# Reading a Binder Interface, One Variant at a Time

The target is an SRPBCC family protein from Pseudomonas; the sequence shown may be one domain of it.

Target sequence: MVLVEYSAGLPCSADQAWKVLREFGGIADWHPAIVKSGIEGEAGILRVGAIRRLALADGAVLRERLTEFDDGGRGLAYVFEESPLPVDGYQARVRVDAVADLVDRCVVRWNARFEVREAGTEAEFEELVRRLIAQGHEGLEGVFRG

Starting binder, a minibinder of 85 residues: SPERLIEFMEFLVELLKRLARRTNNPALIQLIVNFSRSALEKLRREARKGGGEESKRIVRKAEKLLNQMEEMAKEAIERARRREQ

Every structure and outcome below is computed, not measured: a variant counts as better or worse according to how favorably a structure prediction model scores its interface.

## 1. Glutamine in place of Leu12

Evaluate glutamine in place of the binder's Leu12, with the starting design as the baseline: better binder, worse binder, or equivalent?

Result: Worse binder, by a large predicted margin. The baseline stays as it is. Leu12, in helix 1, only grazes the target's Leu128, and Gln12 does the same. Elsewhere, the binder's Arg37 even gains packing against the target's Ala57. The contacts therefore don't account for the drop. One possible reason is that a polar side chain suits this largely nonpolar spot poorly.

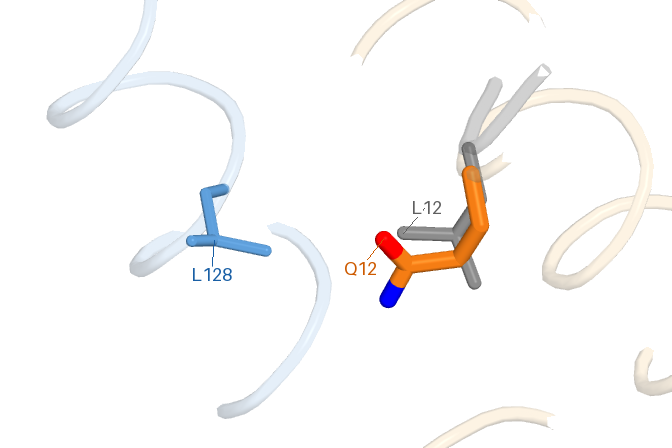
Close-up of glutamine in place of Leu12, with the old side chain gray, the new one orange and the target's Leu128 blue. These views use one predicted model apiece and draw its polar contacts as dashes; only those that persist from model to model count as bonds in the text.

## 2. Phenylalanine in place of Leu31, lysine in place of Arg37

Does the variant with phenylalanine in place of Leu31 and lysine in place of Arg37, both in the binder's helix 2, represent an improvement in binding to the target?

Result: Yes, a plain improvement by prediction, and both mutations join the baseline. Leu31 packs against the target's Pro84 and Leu85; Phe31 keeps both and adds Leu56. Lys37 preserves Arg37's salt bridge with the target's Asp58 and also packs against it. Farther off, the binder's Arg4 and Arg18 gain salt bridges with Glu141 and Glu127, Thr23 now packs on Glu118, and Asn34 no longer packs on Asp58. The larger aromatic ring probably helps by covering more nonpolar surface, but the two mutations are not separated here.

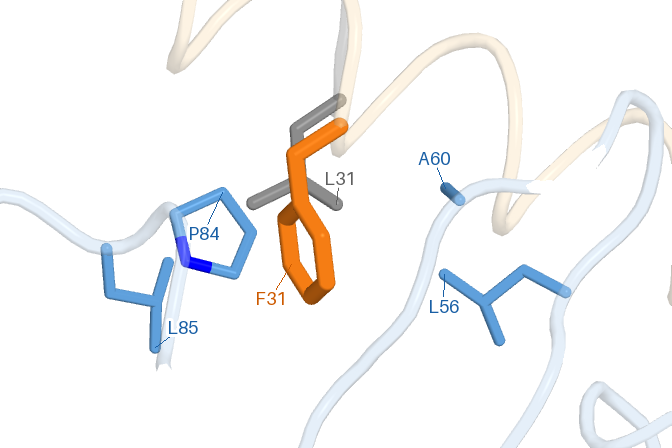
Close-up of phenylalanine in place of Leu31, with the target's Leu56, Ala60, Pro84 and Leu85.

## 3. Glycine in place of Thr23, threonine in place of Phe35

Does the variant with glycine in place of the binder's Thr23 and threonine in place of its Phe35 bind the target more tightly than the baseline does?

Result: No, far less tightly, according to the model. The baseline is unchanged. In the loop after helix 1, Thr23 packs on the target's Glu118, and Gly23 makes no steady contact. In helix 2, Phe35 packs against the target's His31, Ala33 and Leu132, while Thr35 only grazes Leu132. Phe31 gains packing on Leu132, but Arg18 loses its salt bridge with Glu127. Losing a large aromatic side chain from a nonpolar site is a likely cause, though this variant alone cannot assign the blame.

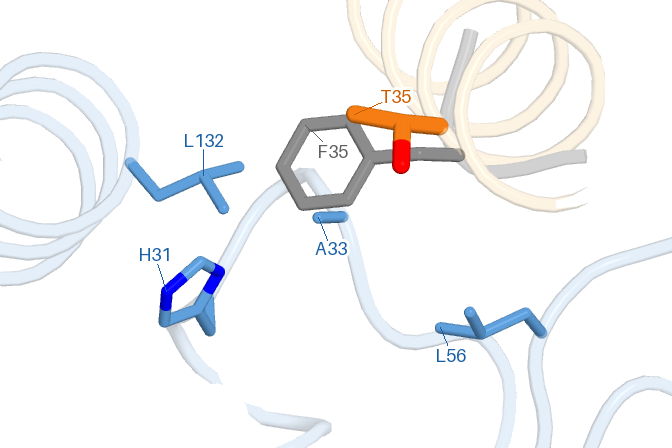
Close-up of threonine in place of Phe35, with the target's His31, Ala33, Leu56 and Leu132.

## 4. Tyrosine in place of Asn34

Rate tyrosine in place of the binder's Asn34 as positive, negative, or null for affinity.

Result: Negative, most likely, and strongly so in the prediction. The baseline keeps Asn34. This helix 2 residue packs against the target's Leu56, Ala57 and Ala60; Tyr34 retains only Ala60. The binder's Arg22 also loses its hydrogen bond to the backbone of the target's Gly120. Tyrosine is much bulkier than asparagine, so it may simply be too large for this spot.

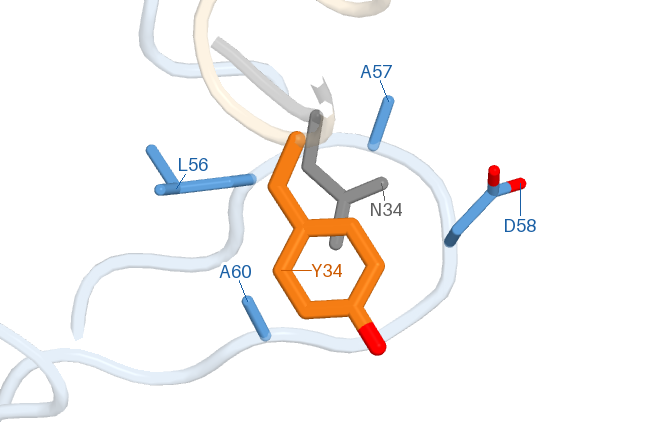
Close-up of tyrosine in place of Asn34, with the target's Leu56, Ala57, Asp58 and Ala60.

## 5. Serine in place of Arg4, tryptophan in place of Phe11

Classify the effect on interface affinity of serine in place of Arg4 and tryptophan in place of Phe11, both in the binder's helix 1: enhancing, neutral, or detrimental?

Result: Enhancing, by a plain margin in the model's estimate. Both mutations enter the baseline. Arg4 packs on the target's Glu138 and forms salt bridges with Glu138 and Glu141; Ser4 replaces these with hydrogen bonds to Gln135 and Glu138. Trp11 packs on the same three target residues as Phe11: Glu127, Leu128 and Arg131. Phe31 gains contact with Leu132, while Ser1 loses a hydrogen bond to Glu138 and Arg18 its salt bridge with Glu127. Tryptophan's larger aromatic surface may help, but the gain belongs to the pair.

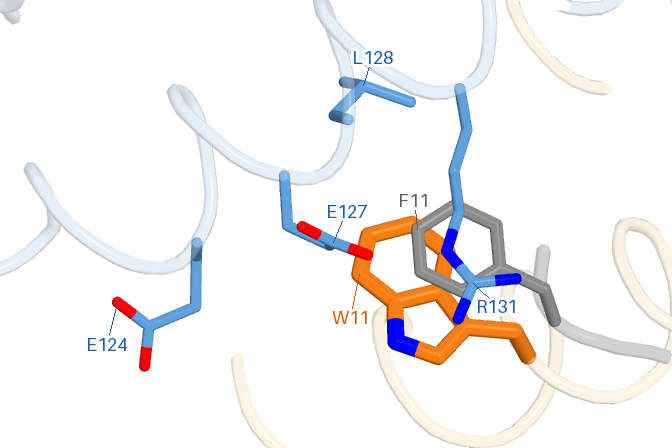
Close-up of tryptophan in place of Phe11, with the target's Glu124, Glu127, Leu128 and Arg131.

## 6. Alanine in place of Leu5, leucine in place of Ala27

I'm planning to introduce alanine in place of the binder's Leu5 and leucine in place of its Ala27. What happens to binding?

Result: Binding decreases, plainly, in the prediction, so the baseline stands. Neither site has much to lose directly. In helix 1, Leu5 grazes the target's Gln135 and Ala5 makes no steady contact; in helix 2, both Ala27 and Leu27 only graze Pro84. The clearer losses are hydrogen bonds elsewhere: from Ser1's backbone to Glu138, from Ser4 to Gln135, and from Ser38 to the backbone of Ala57. The added bulk at position 27 may disturb the fit, but the pair leaves that open.

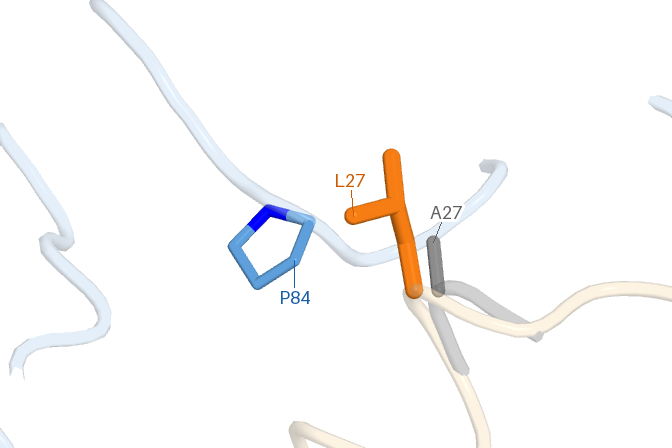
Close-up of leucine in place of Ala27, with the target's Pro84.

## 7. Lysine in place of Leu5, threonine in place of Arg22

Evaluate lysine in place of Leu5 together with threonine in place of Arg22, both in the binder's helix 1: better binder, worse binder, or equivalent?

Result: Worse binder, plainly, by prediction. The baseline is kept. Lys5 trades Leu5's faint touch on the target's Gln135 for a salt bridge with Glu138. Thr22, however, makes no steady contact, whereas Arg22 hydrogen-bonds to the backbone of the target's Ala119 and Gly120. Ser4 also loses its hydrogen bond to Gln135. Threonine is shorter and uncharged, which probably costs the binder its reach here, and the new salt bridge does not make up the difference.

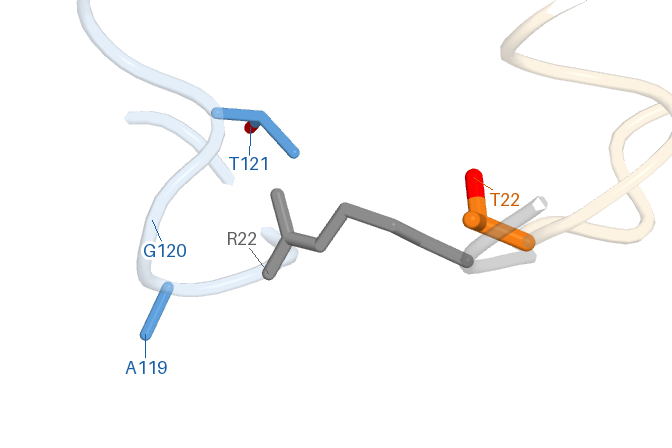
Close-up of threonine in place of Arg22, with the target's Ala119, Gly120 and Thr121.

## 8. Glycine in place of Thr23

Does the variant with glycine in place of the binder's Thr23 represent an improvement in binding to the target?

Result: Yes, a plain improvement in the model's view, and Gly23 joins the baseline. Thr23's packing on the target's Glu118 disappears, and so does Arg22's hydrogen bond to the backbone of Gly120. In return, Arg18 forms a salt bridge with Glu124, Ala27 packs on Pro84, and Phe31 reaches Leu62. The smaller residue may let its neighbors settle closer to the target. Because this mutation does well alone, the earlier loss with Thr35 points toward the missing Phe35.

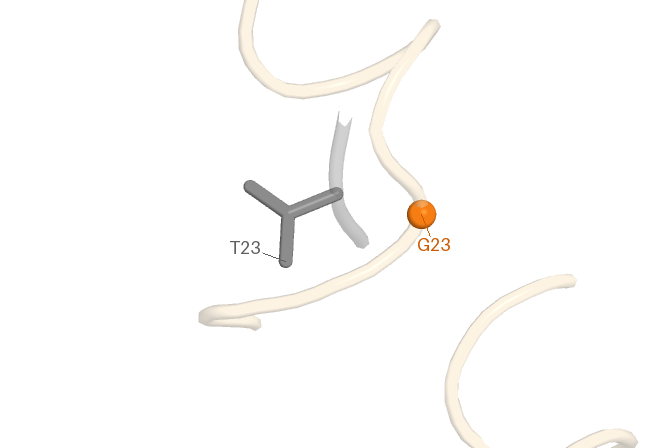
Close-up of glycine in place of Thr23, with the old binder laid onto the new pose; no target residue is close enough to be drawn.

## 9. Histidine in place of Phe31, alanine in place of Lys37

Does the variant with histidine in place of Phe31 and alanine in place of Lys37, both in the binder's helix 2, bind the target more tightly than the baseline does?

Result: No, far less tightly, by prediction. The baseline remains. Phe31 packs against five target residues, Leu56, Leu62, Pro84, Leu85 and Leu132, while Lys37 packs on Ala57 and Asp58 and forms a salt bridge with Asp58. The model cannot place either replacement reliably, so their new contacts can't be read. Histidine is more polar than phenylalanine and alanine carries no charge, so both swaps plausibly hurt, in unknown shares.

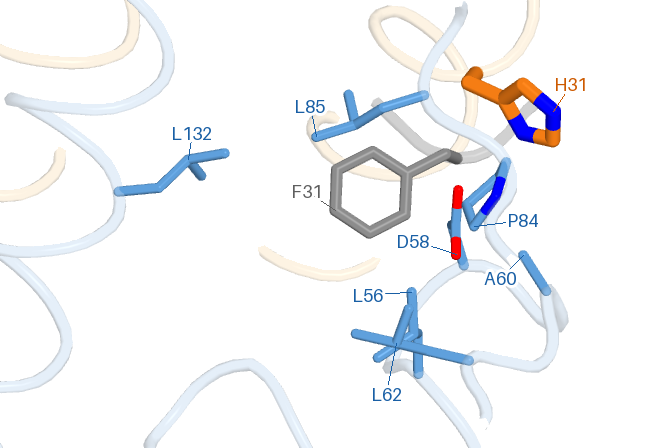
Close-up of histidine in place of Phe31, with the target's Leu56, Asp58, Ala60, Leu62, Pro84, Leu85 and Leu132.

## 10. Alanine in place of Arg21

Rate alanine in place of the binder's Arg21 as positive, negative, or null for affinity.

Result: Null, most likely; the prediction barely moves, and the baseline keeps Arg21. This helix 1 residue has no steady contact with the target, and neither does Ala21. With nothing at the interface to lose, the flat outcome is unsurprising.

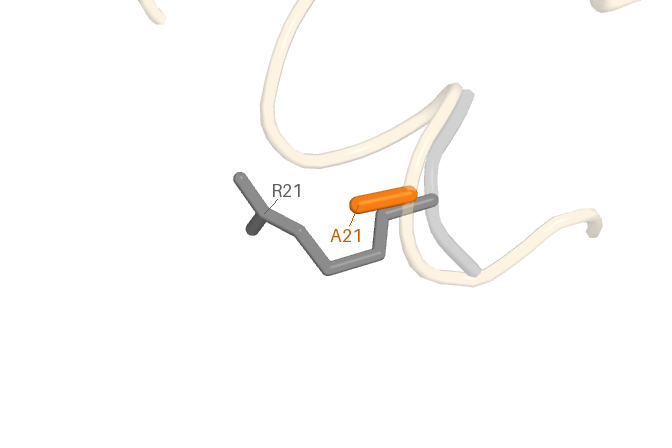
Close-up of alanine in place of Arg21; no target residue is close enough to be drawn.

## 11. Alanine in place of Leu12, methionine in place of Ala39

Classify the effect on interface affinity of alanine in place of the binder's Leu12 and methionine in place of its Ala39: enhancing, neutral, or detrimental?

Result: Neutral, as far as the model can tell, and neither mutation is carried forward. Leu12's light touch on the target's Leu128 vanishes with Ala12. In helix 2, Ala39 only grazes Pro32 and Ala33, whereas Met39 packs on both and on Gln135. Leu28 gains Leu85, Phe35 gains Leu56 and Gln135, and Ala27 loses Pro84. More contacts do not bring a better prediction here, and a small gain and a small loss could be canceling out.

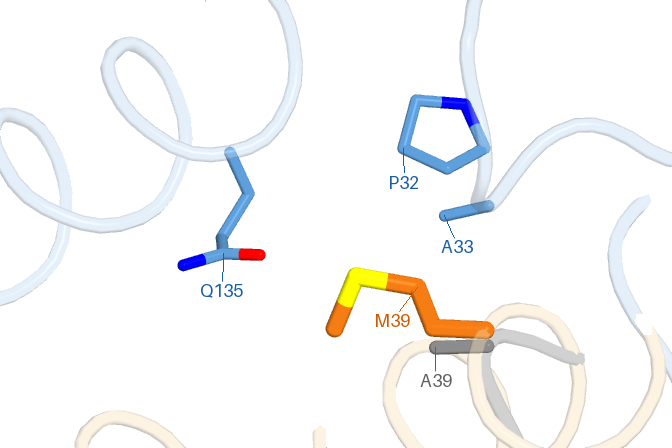
Close-up of methionine in place of Ala39, with the target's Pro32, Ala33 and Gln135.

## 12. Lysine in place of Arg22

I'm planning to introduce lysine in place of the binder's Arg22. What happens to binding?

Result: Binding stays put, by prediction, and the baseline retains Arg22. Arg22 forms a salt bridge with the target's Glu124; Lys22 forms one with Glu118 instead. The positive charge survives and still finds an acidic partner, which probably explains the even result.

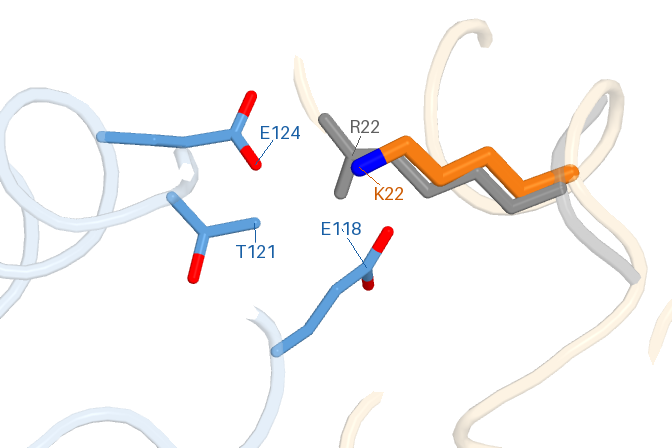
Close-up of lysine in place of Arg22, with the target's Glu118, Thr121 and Glu124.

## 13. Isoleucine in place of Leu28, leucine in place of Ala39

Evaluate isoleucine in place of Leu28 together with leucine in place of Ala39, both in the binder's helix 2: better binder, worse binder, or equivalent?

Result: Worse binder, plainly, in the model's estimate. The baseline stays. Ile28 keeps Leu28's packing on the target's Pro86 and Phe125 and adds Leu85, and Leu39 packs on Pro32 and Ala33, which Ala39 only grazes. Arg22 also gains a salt bridge with Glu118. Against this, Phe8 loses Leu132, and Lys42 loses its hydrogen bonds to the backbone of His31 and Ile34. Those losses may outweigh the local gains, but which mutation causes them is unclear.

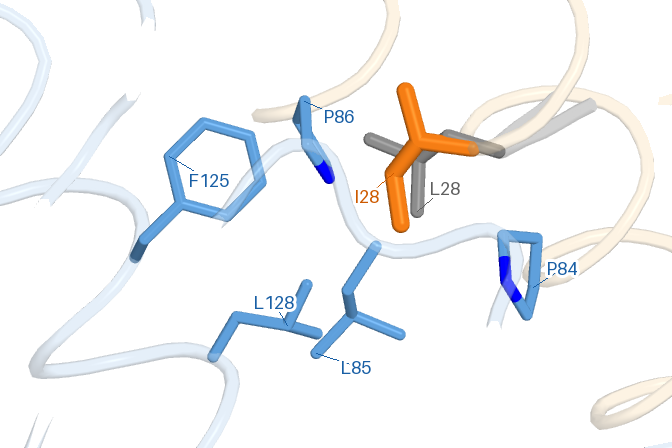
Close-up of isoleucine in place of Leu28, with the target's Pro84, Leu85, Pro86, Phe125 and Leu128.

## 14. Phenylalanine in place of Leu28

Does the variant with phenylalanine in place of the binder's Leu28 represent an improvement in binding to the target?

Result: No, a plain regression by prediction, and Leu28 stays in the baseline. Phe28 keeps the target's Pro86 and Phe125 and adds Leu85 and Leu128. Ile32 gains Leu128 and Asn34 gains Ala57, but Ala27 loses Pro84 and Phe31 loses Leu132. The larger ring may crowd its neighbors, so that its own extra contacts come at their expense.

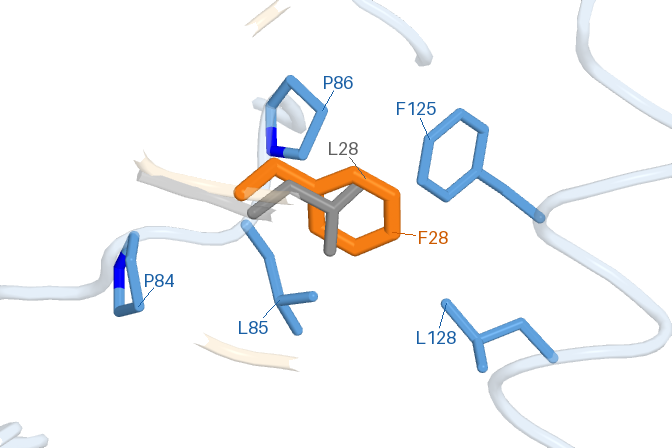
Close-up of phenylalanine in place of Leu28, with the target's Pro84, Leu85, Pro86, Phe125 and Leu128.

## 15. Alanine in place of Leu15, glutamate in place of Ser38

Does the variant with alanine in place of the binder's Leu15 and glutamate in place of its Ser38 bind the target more tightly than the baseline does?

Result: No, far less tightly, in the prediction. The baseline is unchanged. In helix 1, Leu15 packs on the target's Glu124 and Leu128, and Ala15 loses both. In helix 2, Ser38 hydrogen-bonds to the backbone of Ala33 and Ala57; Glu38 loses those bonds, though it packs on Ala33 and Val35. Asn34 gains Ala57 and Phe35 gains Gln135, while Phe31 loses Leu62, Phe35 loses His31, and Lys42 loses its bond to the backbone of Ile34. Lost nonpolar bulk and an added negative charge could each contribute.

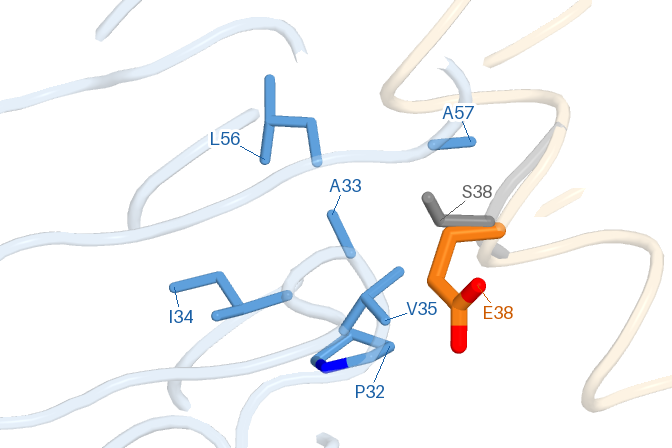
Close-up of glutamate in place of Ser38, with the target's Pro32, Ala33, Ile34, Val35, Leu56 and Ala57.

## 16. Aspartate in place of Trp11

Rate aspartate in place of the binder's Trp11 as positive, negative, or null for affinity.

Result: Negative, most likely, with a large predicted drop. The baseline keeps Trp11. Trp11 packs on the target's Glu127, Leu128 and Arg131; Asp11 holds only Arg131, adding a salt bridge to it. Arg18 switches its salt bridge from Glu124 to Glu127, and Leu19 and Arg22 pack on Glu124, but Ser1's backbone bond to Glu138 and Ala27's packing on Pro84 are lost. A small acidic side chain gives up the broad aromatic contact and sits near acidic target residues, a likely double cost.

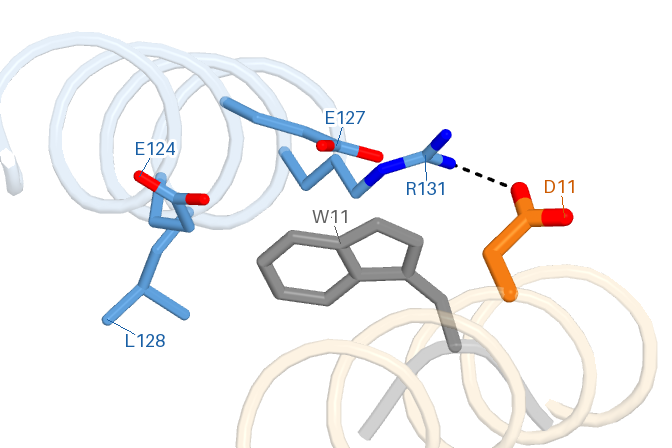
Close-up of aspartate in place of Trp11, with the target's Glu124, Glu127, Leu128 and Arg131.

## 17. Tyrosine in place of Phe35, tryptophan in place of Ser38

Classify the effect on interface affinity of tyrosine in place of Phe35 and tryptophan in place of Ser38, both in the binder's helix 2: enhancing, neutral, or detrimental?

Result: Detrimental, plainly, by prediction, so the baseline holds. Tyr35 keeps the target's Ala33 and Leu132 but exchanges His31 for Gln135. Trp38 packs on Pro32 and Ala33 and bonds to the backbone of Pro32, giving up Ser38's bonds to the backbone of Ala33 and Ala57. Leu19 gains Phe125, and Arg22 trades its salt bridge with Glu124 for a bond to the backbone of Gly120. Ser4 loses its bond to Glu138, and Lys37 its packing on Ala57. Tryptophan's bulk in place of a small serine is a plausible cause, though the pair is not separated.

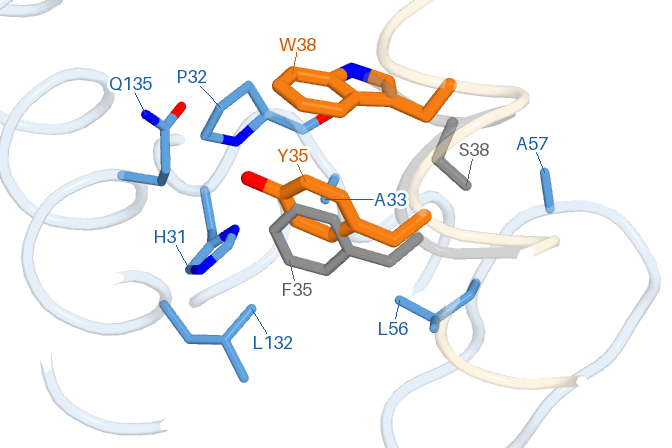
Close-up of tyrosine in place of Phe35 and tryptophan in place of Ser38, with the target's His31, Pro32, Ala33, Leu56, Ala57, Leu132 and Gln135.

## The best design

The overall best is the baseline set by glycine at position 23. It carries five mutations from the start: Ser4, Trp11, Gly23, Phe31 and Lys37. The model rates its interface far better than the starting design's, and predicts it with confidence.

Final binder: SPESLIEFMEWLVELLKRLARRGNNPALIQFIVNFSKSALEKLRREARKGGGEESKRIVRKAEKLLNQMEEMAKEAIERARRREQ

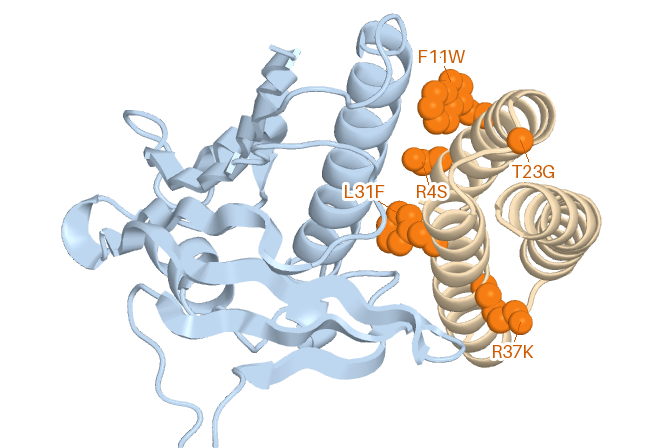
The whole final complex, with the target pale blue, the binder pale orange, and the side chains that differ from the start shown as orange spheres.

## What this target wants from a binder

The predictions favor large nonpolar side chains at the center of the interface. Position 31 favors phenylalanine, which meets the target's Leu56, Leu62, Pro84, Leu85 and Leu132. Position 35 also appears to need phenylalanine, against His31, Ala33 and Leu132. Position 11 favors a broad aromatic over a small acid, and position 15 probably needs its leucine. Bigger is not always better, though: at position 28, leucine outranks phenylalanine and, in a paired variant, isoleucine.

Other positions favor modest size. Asn34 is better left alone than enlarged to tyrosine, Gly23 outranks threonine, and Ser38 seems best kept small and uncharged, though both of its replacements are tested only in pairs.

Charge matters where the target is acidic. Position 22 accepts arginine or lysine, facing Glu118 and Glu124, while threonine there belongs to a weaker pair. A positive residue at position 37 suits Asp58, again with the doubt that comes from paired mutations. Position 21 looks free to change. Position 12 tolerates alanine alongside Met39 but not glutamine, even though it hardly meets the target.

What to avoid, then, is polar or acidic replacement of the nonpolar core, extra bulk at snug sites, and counting contacts as if each one guaranteed a gain.